The target is the DUF5678 domain-containing protein from the TACK group.

Target sequence: MTLVVKKVDERKLREFKAEAIRRGLTLSQAIEEAMDLWLSSRLLLTEADANNEAYAREKERLLKEHRGMYAVFAHARLVGVYATLDEVIAALKGIRPKHAVVVKVGEDKGGELEWWGGSTFL

Starting binder, a 66-residue minibinder: SLWLVEAPDAINVARAEGGTLLFSSLNRRTYTVPVDPDQEDGEVRAIVRRGNEPPRETTVRIRRID

A model of the two together, with the target as the first chain:
Amino acid sequence: MTLVVKKVDERKLREFKAEAIRRGLTLSQAIEEAMDLWLSSRLLLTEADANNEAYAREKERLLKEHRGMYAVFAHARLVGVYATLDEVIAALKGIRPKHAVVVKVGEDKGGELEWWGGSTFL
Amino acid sequence: SLWLVEAPDAINVARAEGGTLLFSSLNRRTYTVPVDPDQEDGEVRAIVRRGNEPPRETTVRIRRID
């Protein structure tokens, strides 16, 4: 299928093409990778929003009843509350969610925390 | 593969597919980290700012759990 795009920033397109060449990709292959990533990111944010909302709904109760334990949120719900991270890992392996939030109850480092990632190194 | 991401604001669980770990934090942003097929852990340098404090560098650990 042919894609025609107009009014694309010239410098950005030039840099995109140059990077595709450096990686040994055709322009079509680079565009497909970019579209895959963009679509996956949108789906991830939808699931993350739902899990964060579930946490917000349960937070007050968890603070009253389960301080110091791990709460796991996936599929827009509280999956469970566990005493140890090993138990959390076992539960997650059974569910294999695309996204989950794990909170140690009462140890939320909230407030106006901003962060962004850097490059991977090992 | 299934991963734990020890982000500054919470532990996140995410999947890696095609050599890319894609995850989201509590701050409604998505992040990508390349991972090798046999990789079991790693570190990502991140810039963190709390409120009006100066930004500082920290390390986010990632760990494969399956």

All structures and binding effects described here are computed, judged from modelled complexes and how their interfaces rate; none is measured.

The first mutant, S1Y + L26T, is made on the starting design, which serves as the first template. It is predicted to weaken binding greatly, so the template is unchanged. Residue 1 lies in a loop away from the target before and after the change. Residue 26, in another loop, goes from light contact with the target's Asn52 and Val101 to a closer contact with Asn52 alone. Thr is smaller and more polar than Leu, which may suit Val101 less well, but the two changes are not separated.

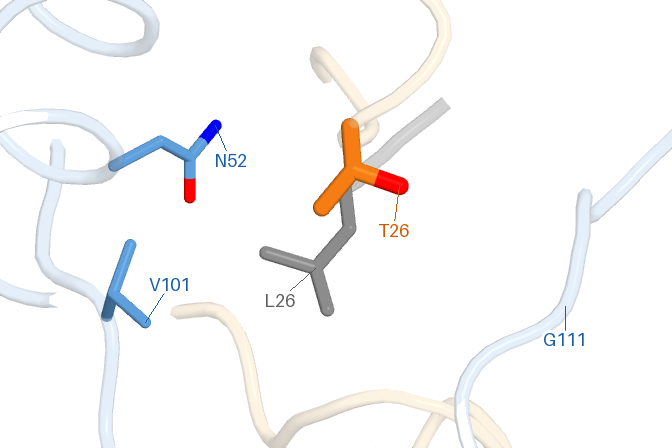
Close-up of L26T, with the old side chain gray, the new one orange and target residues Asn52, Val101 and Gly111 blue. Throughout, dashed lines are the polar contacts of just the one model drawn; the description keeps to bonds found in a majority of the models.

The second mutant is N27W + G42M. Computed binding goes down sharply, and the starting design remains the template. In the binder's loop, the Asn27 side chain hydrogen-bonds to the backbone of the target's Trp115. Trp27 instead lies against Gly110 and Gly111 and hydrogen-bonds to the backbone of Gly111. Residue 42 has no lasting contact in either version. The bulk of Trp may fit poorly here, though G42M could also contribute.

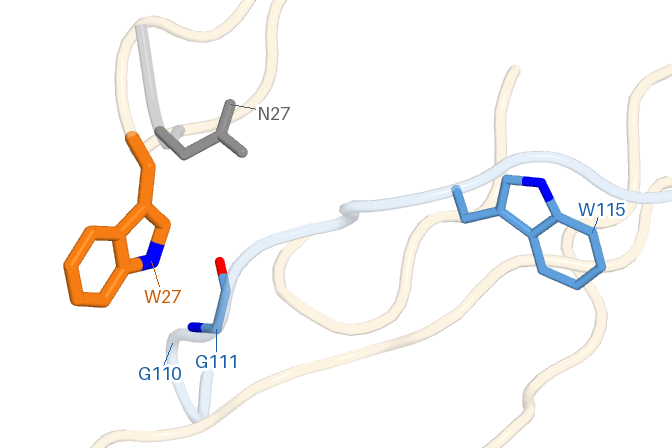
Close-up of N27W, with target residues Gly110, Gly111 and Trp115.

I65V shortens a side chain in the loop at the binder's C-terminal end. The change is predicted to be tolerated, ranking level with the template, and is not carried forward. Ile65 touches Ile89 and Leu92 on the target's helical face; Val65 keeps Ile89 but loses Leu92. Both residues are hydrophobic, which probably explains why the small loss of size costs little.

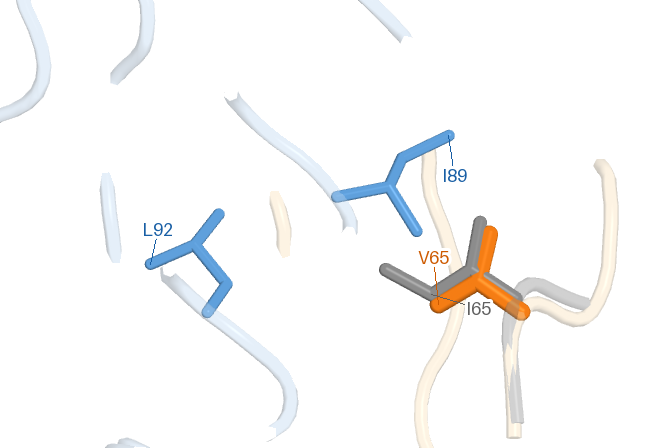
Close-up of I65V, with target residues Ile89 and Leu92.

The next mutant, A7L + N12S, changes the binder's first two strands. It is predicted to strengthen binding and becomes the new template. Ala7 rests against the target's Trp115, whereas Leu7 only grazes Leu113. Ser12 keeps the same light contacts as Asn12, with His99 and Ala100. Elsewhere, Leu26 gains Tyr55, while Phe23 and Tyr31 lose Trp115. These contacts do not explain the gain, and the pair leaves open which change is responsible.

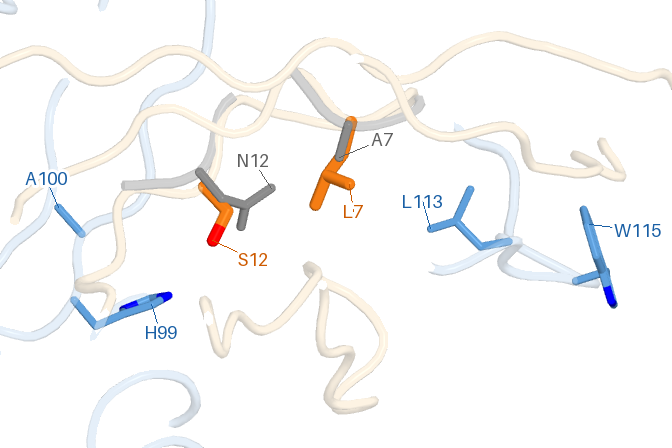
Close-up of A7L + N12S, with target residues His99, Ala100, Leu113 and Trp115.

E43L replaces an acidic residue on binder strand 5 with a hydrophobic one. The mutant ranks about equal to the template, which is kept. Glu43 has no lasting contact with the target, and Leu43 makes only light ones, with Thr120, Phe121 and Leu122. Such marginal contact probably adds little.

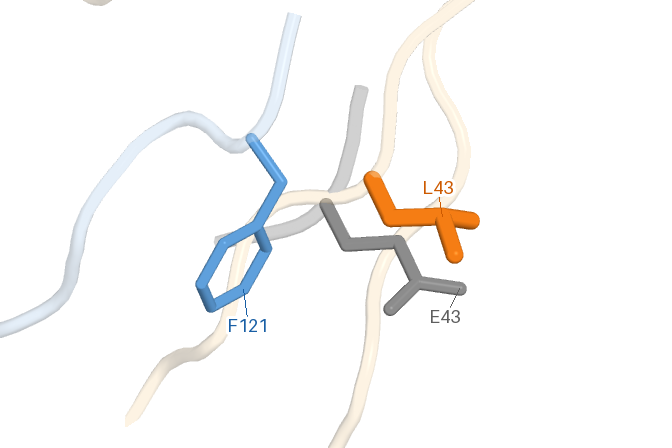
Close-up of E43L, with target residue Phe121.

P34Q + V60I alters strands 4 and 6 of the binder. It is a far poorer predicted binder, and the template stands. Pro34 lies lightly against the target's Thr120, while Gln34 comes near Arg23, Leu37 and Gly118. Residue 60 exchanges Trp116 for its neighbor Trp115. The whole binder settles differently, and Ile11 loses its backbone pairing with Val102. That lost pairing may matter, but the contacts cannot assign the damage to either change.

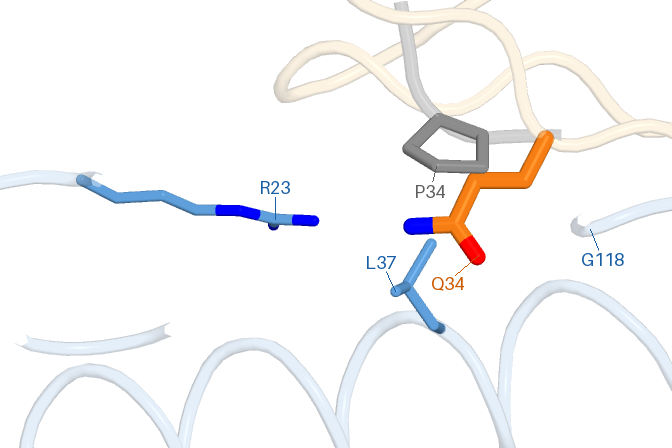
Close-up of P34Q, with the old binder laid onto the new pose and target residues Arg23, Leu37 and Gly118.

N27Y tests a single aromatic replacement in the loop at position 27. It is predicted to be highly damaging, and the template is retained. Asn27 here makes only light contact with the target's Glu112 and Leu113. Tyr27 hydrogen-bonds to Asp108 and lies against Gly110 and Gly111, yet the binder shifts, and Arg15 loses its side-chain hydrogen bond to the backbone of Pro97. As with Trp27, the large ring may be too bulky for this spot.

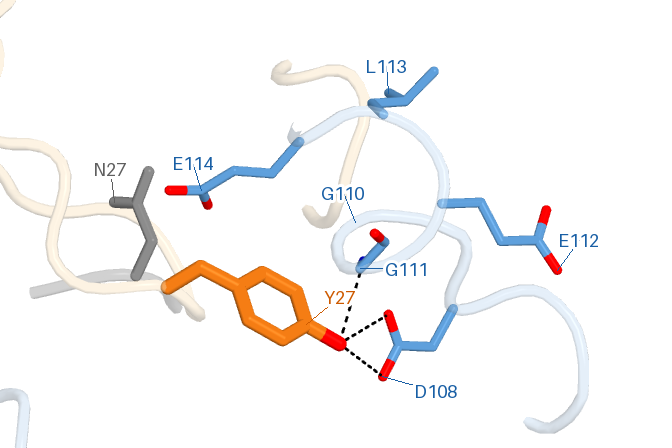
Close-up of N27Y, with target residues Asp108, Gly110, Gly111, Glu112, Leu113 and Glu114.

S12L places a hydrophobic side chain on binder strand 2. The mutant ranks lower than the template and is not adopted. Ser12 lightly touches the target's His99 and Ala100; Leu12 touches Ala100 and Val101 instead. In the shifted complex, Leu26 also loses Tyr55, and Asp9 comes close to the like-charged Asp108. One likely factor is that Leu offers no polar group to His99.

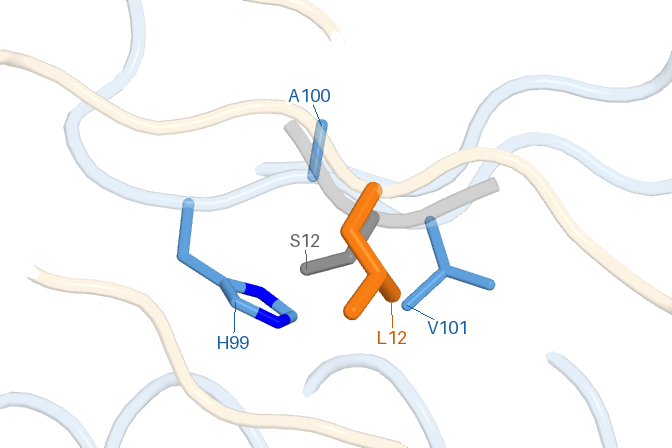
Close-up of S12L, with target residues His99, Ala100 and Val101.

L22Y + F23L changes two neighbors on binder strand 3. Computed binding goes down, and the template stays. Leu22 contacts Leu37, Ser40, Ser41 and Leu44 on the target's helices, while Tyr22 contacts Ser41, Leu44 and Leu45. Phe23 rests on Trp116, but Leu23 only brushes Leu45 and His99. Losing an aromatic partner for Trp116 may contribute, although the two changes are not tested apart.

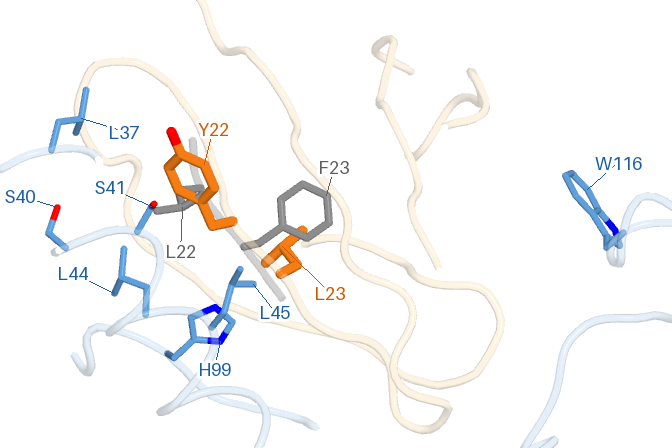
Close-up of L22Y + F23L, with target residues Leu37, Ser40, Ser41, Leu44, Leu45, His99 and Trp116.

A10Q + V44A changes strands 2 and 5. Predicted binding is essentially unchanged, so the template is kept. Gln10 retains Ala10's light contacts with the target's Val101, Val102 and Val103 and adds Asn52. Ala44 loses Val44's contacts with Trp116 and Gly118. Asp66 also loses its salt bridge with Arg96, while Glu17 gains Leu44 and Thr20 gains Leu37. The gains and losses may offset one another.

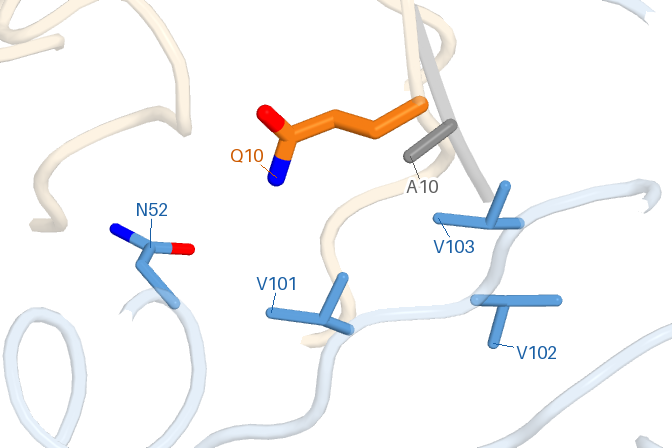
Close-up of A10Q, with target residues Asn52, Val101, Val102 and Val103.

L2A trims a side chain on the binder's first strand. It is predicted to weaken binding greatly, and the template is unchanged. Leu2 lies against the target's Leu92, whereas Ala2 has no lasting contact. Arg15 also loses its side-chain hydrogen bond to the backbone of Arg96, and Thr30 loses Leu45. The missing hydrophobic bulk beside Leu92 is a plausible cause.

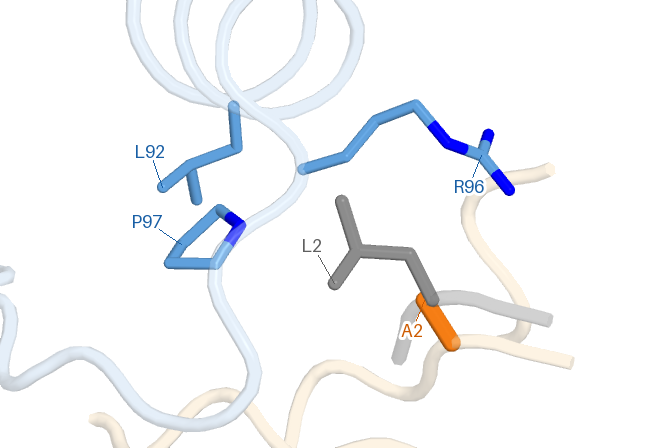
Close-up of L2A, with target residues Leu92, Arg96 and Pro97.

S12N returns to position 12 on strand 2. The change is predicted to be advantageous, and the mutant becomes the new template. Ser12 only touches His99 and Ala100 lightly, while Asn12 hydrogen-bonds to His99. This polar match probably helps, even though Val13 loses Ala100 and Ile65 loses Leu92. Because Asn12 is also the starting residue, the template now differs from the starting design only by Leu7.

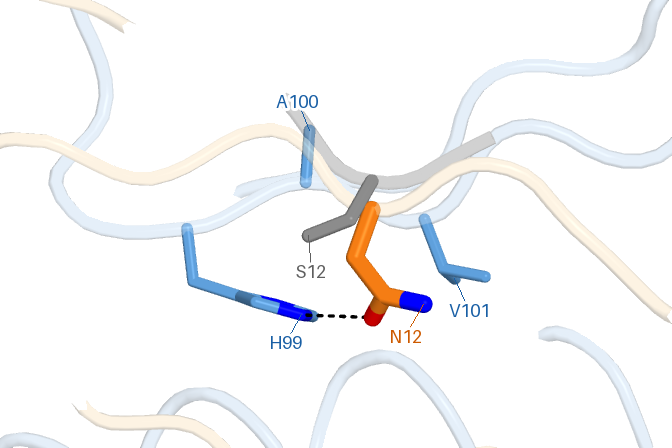
Close-up of S12N, with target residues His99, Ala100 and Val101.

L22E puts an acidic side chain on strand 3. The mutant holds the same predicted rank as the template, which is kept. Leu22 contacts the target's Leu37, Ser41, Leu44 and Leu45; Glu22 has no lasting contact, and Thr20 also loses Leu37. The contacts alone would suggest a loss, so they do not explain this result.

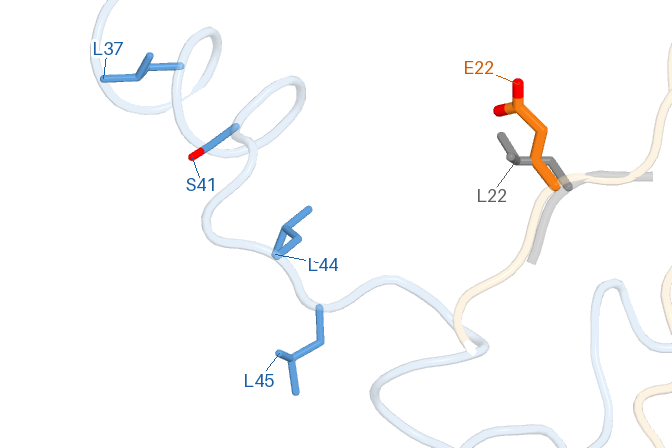
Close-up of L22E, with target residues Leu37, Ser41, Leu44 and Leu45.

R15E + E17K reverses two charges, one on strand 2 and one in the loop that follows. It is a far poorer predicted binder and is set aside. Arg15 pairs backbone to backbone with the target's Lys98 and also lies against it; Glu15 does neither. Glu17's light contacts with Leu37, Ser40 and Leu44 vanish with Lys17. Asn12 loses His99 as well. Opposite charge should favor Glu near Lys98, so the lost pairing seems the likelier problem, but neither change is isolated.

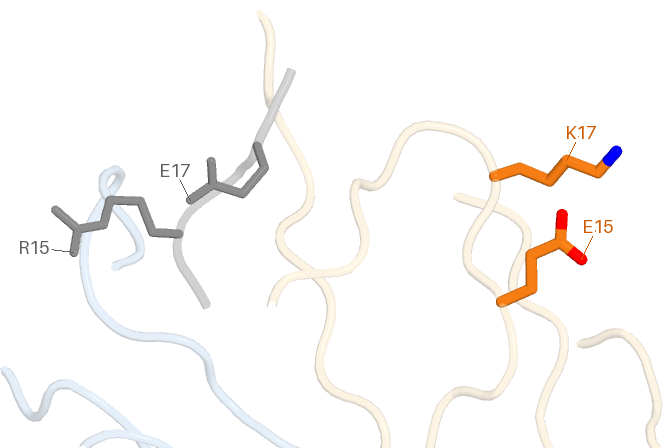
Close-up of R15E + E17K, with the old binder laid onto the new pose and no target residue close enough to be drawn.

D9A removes a negative charge from a binder loop. The mutant ranks lower, and the template remains. Both Asp9 and Ala9 lie lightly near the target's Asp108, Lys109 and Gly110, with Ala9 also reaching Gly111. Losing the acid's attraction to Lys109 may play a part. The binder also shifts, and Arg15 loses its backbone pairing with Lys98.

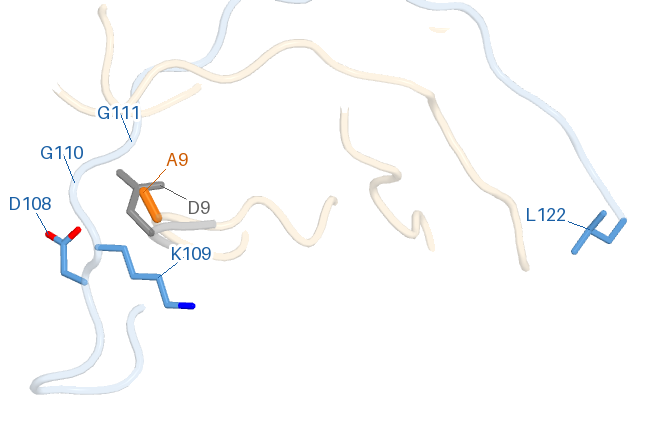
Close-up of D9A, with target residues Asp108, Lys109, Gly110, Gly111 and Leu122.

I11L + E17R again combines strand 2 with the following loop. Computed binding goes down by a large margin, and the template is kept. Leu11 preserves Ile11's backbone pairing and side-chain contact with the target's Val102. Arg17 moves from Leu37, Ser40 and Leu44 toward Asp36 and Ser40. Meanwhile, Leu4 loses Ile89 and Arg15 loses its pairing with Lys98. Those distant losses may matter more than the local contacts, but the two changes remain entangled.

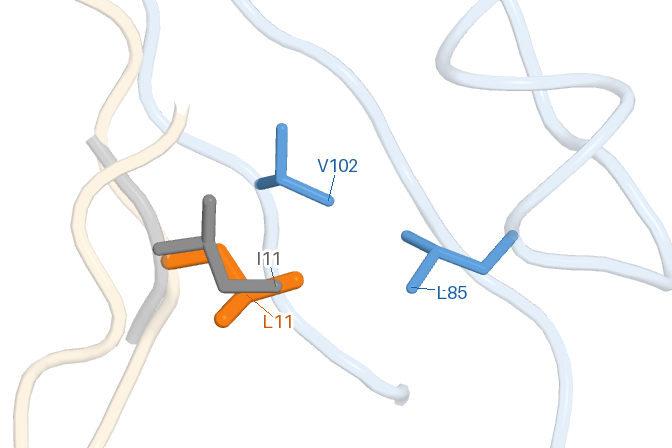
Close-up of I11L, with target residues Leu85 and Val102.

S24R lengthens a side chain on strand 3 and adds positive charge. It is predicted to be tolerated, with no clear change in rank, and the template stays. The Ser24 side chain hydrogen-bonds to Asp49, including its backbone. Arg24 forms a salt bridge with Asp49 and lies against Leu45, and the backbone of residue 24 still hydrogen-bonds to Asn52. Either side chain can satisfy the acidic Asp49, which probably explains the similar rank.

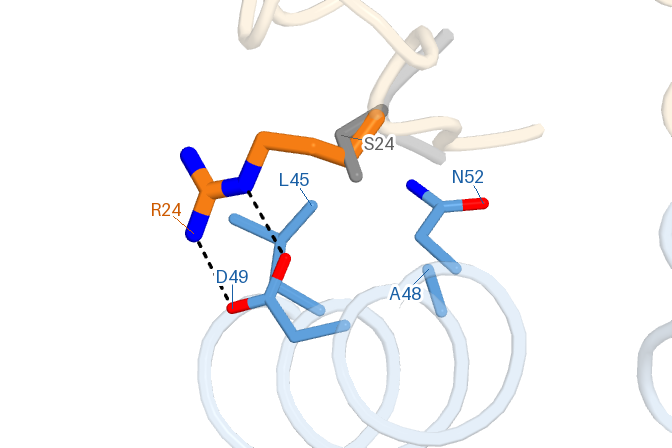
Close-up of S24R, with target residues Leu45, Ala48, Asp49 and Asn52.

The last mutant, R63F, swaps a charged residue for an aromatic one on strand 6. It is predicted to be severely damaging and is not carried forward. Arg63 lies lightly near the target's Ile89, while Phe63 has no lasting contact. That small local loss does not account for the size of the drop. The binder also shifts, and Arg15 loses its pairing with Lys98.

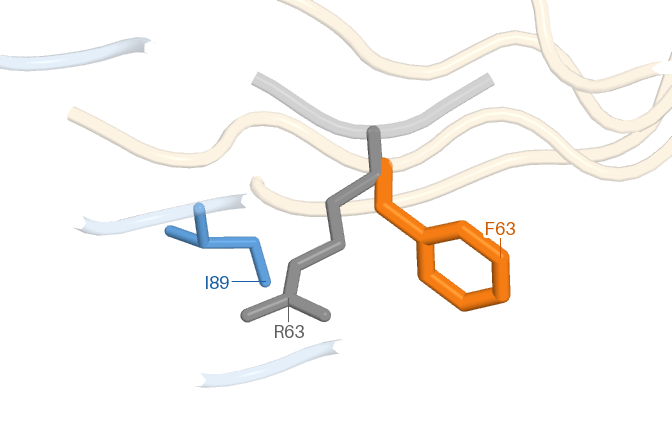
Close-up of R63F, with target residue Ile89.

The best predicted design is therefore the template set by S12N, which ranks far higher than the starting design. Its sole net change is A7L, so that substitution accounts for the computed gain, although Leu7 has no strong contact that explains it.

Final design: SLWLVELPDAINVARAEGGTLLFSSLNRRTYTVPVDPDQEDGEVRAIVRRGNEPPRETTVRIRRID

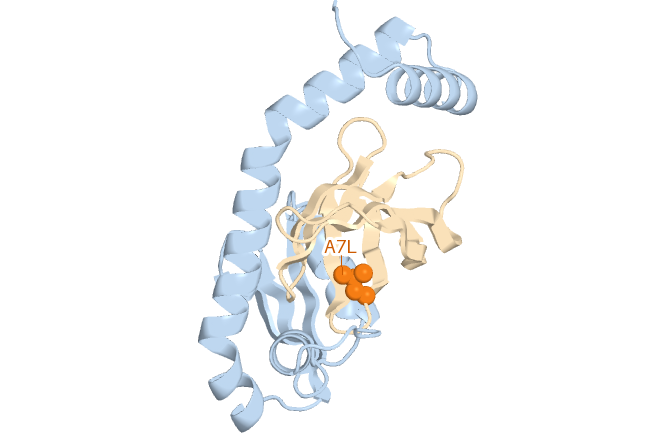
The whole final complex, with the target pale blue, the binder pale orange and the side chains that differ from the starting design shown as orange spheres.

For this target, the predictions favor a binder whose second strand pairs with the target strand running from His99 to Val103. Ile11 and Val13 pair with Val102 and Ala100, and Arg15 pairs with Lys98; that last pairing is missing in several of the poorer mutants. Position 12 favors Asn, which can hydrogen-bond to His99, over Ser, with Leu poorer than Ser.

Around this strand, hydrophobic side chains suit the target's helical face. Leu2 is worth keeping near Leu92, and position 65 accepts either Ile or Val near Ile89. Leu at position 7 is favored over Ala, for reasons the contacts leave unclear. Position 22 is more permissive than its contacts suggest, since Glu ranks level with Leu. Near Asp49, position 24 needs a polar or positively charged partner, and Ser and Arg serve about equally well. Asp9 is favored over Ala beside Lys109.

The predictions advise against large aromatics at position 27, where Tyr alone is damaging and Trp fares badly alongside a second change. They also advise against replacing Arg63 with Phe. Positive charge at position 17 appears only in poor mutants, but always with another change, so that warning is tentative. The same doubt applies to L26T, P34Q, V60I and F23L, none of which is tested alone.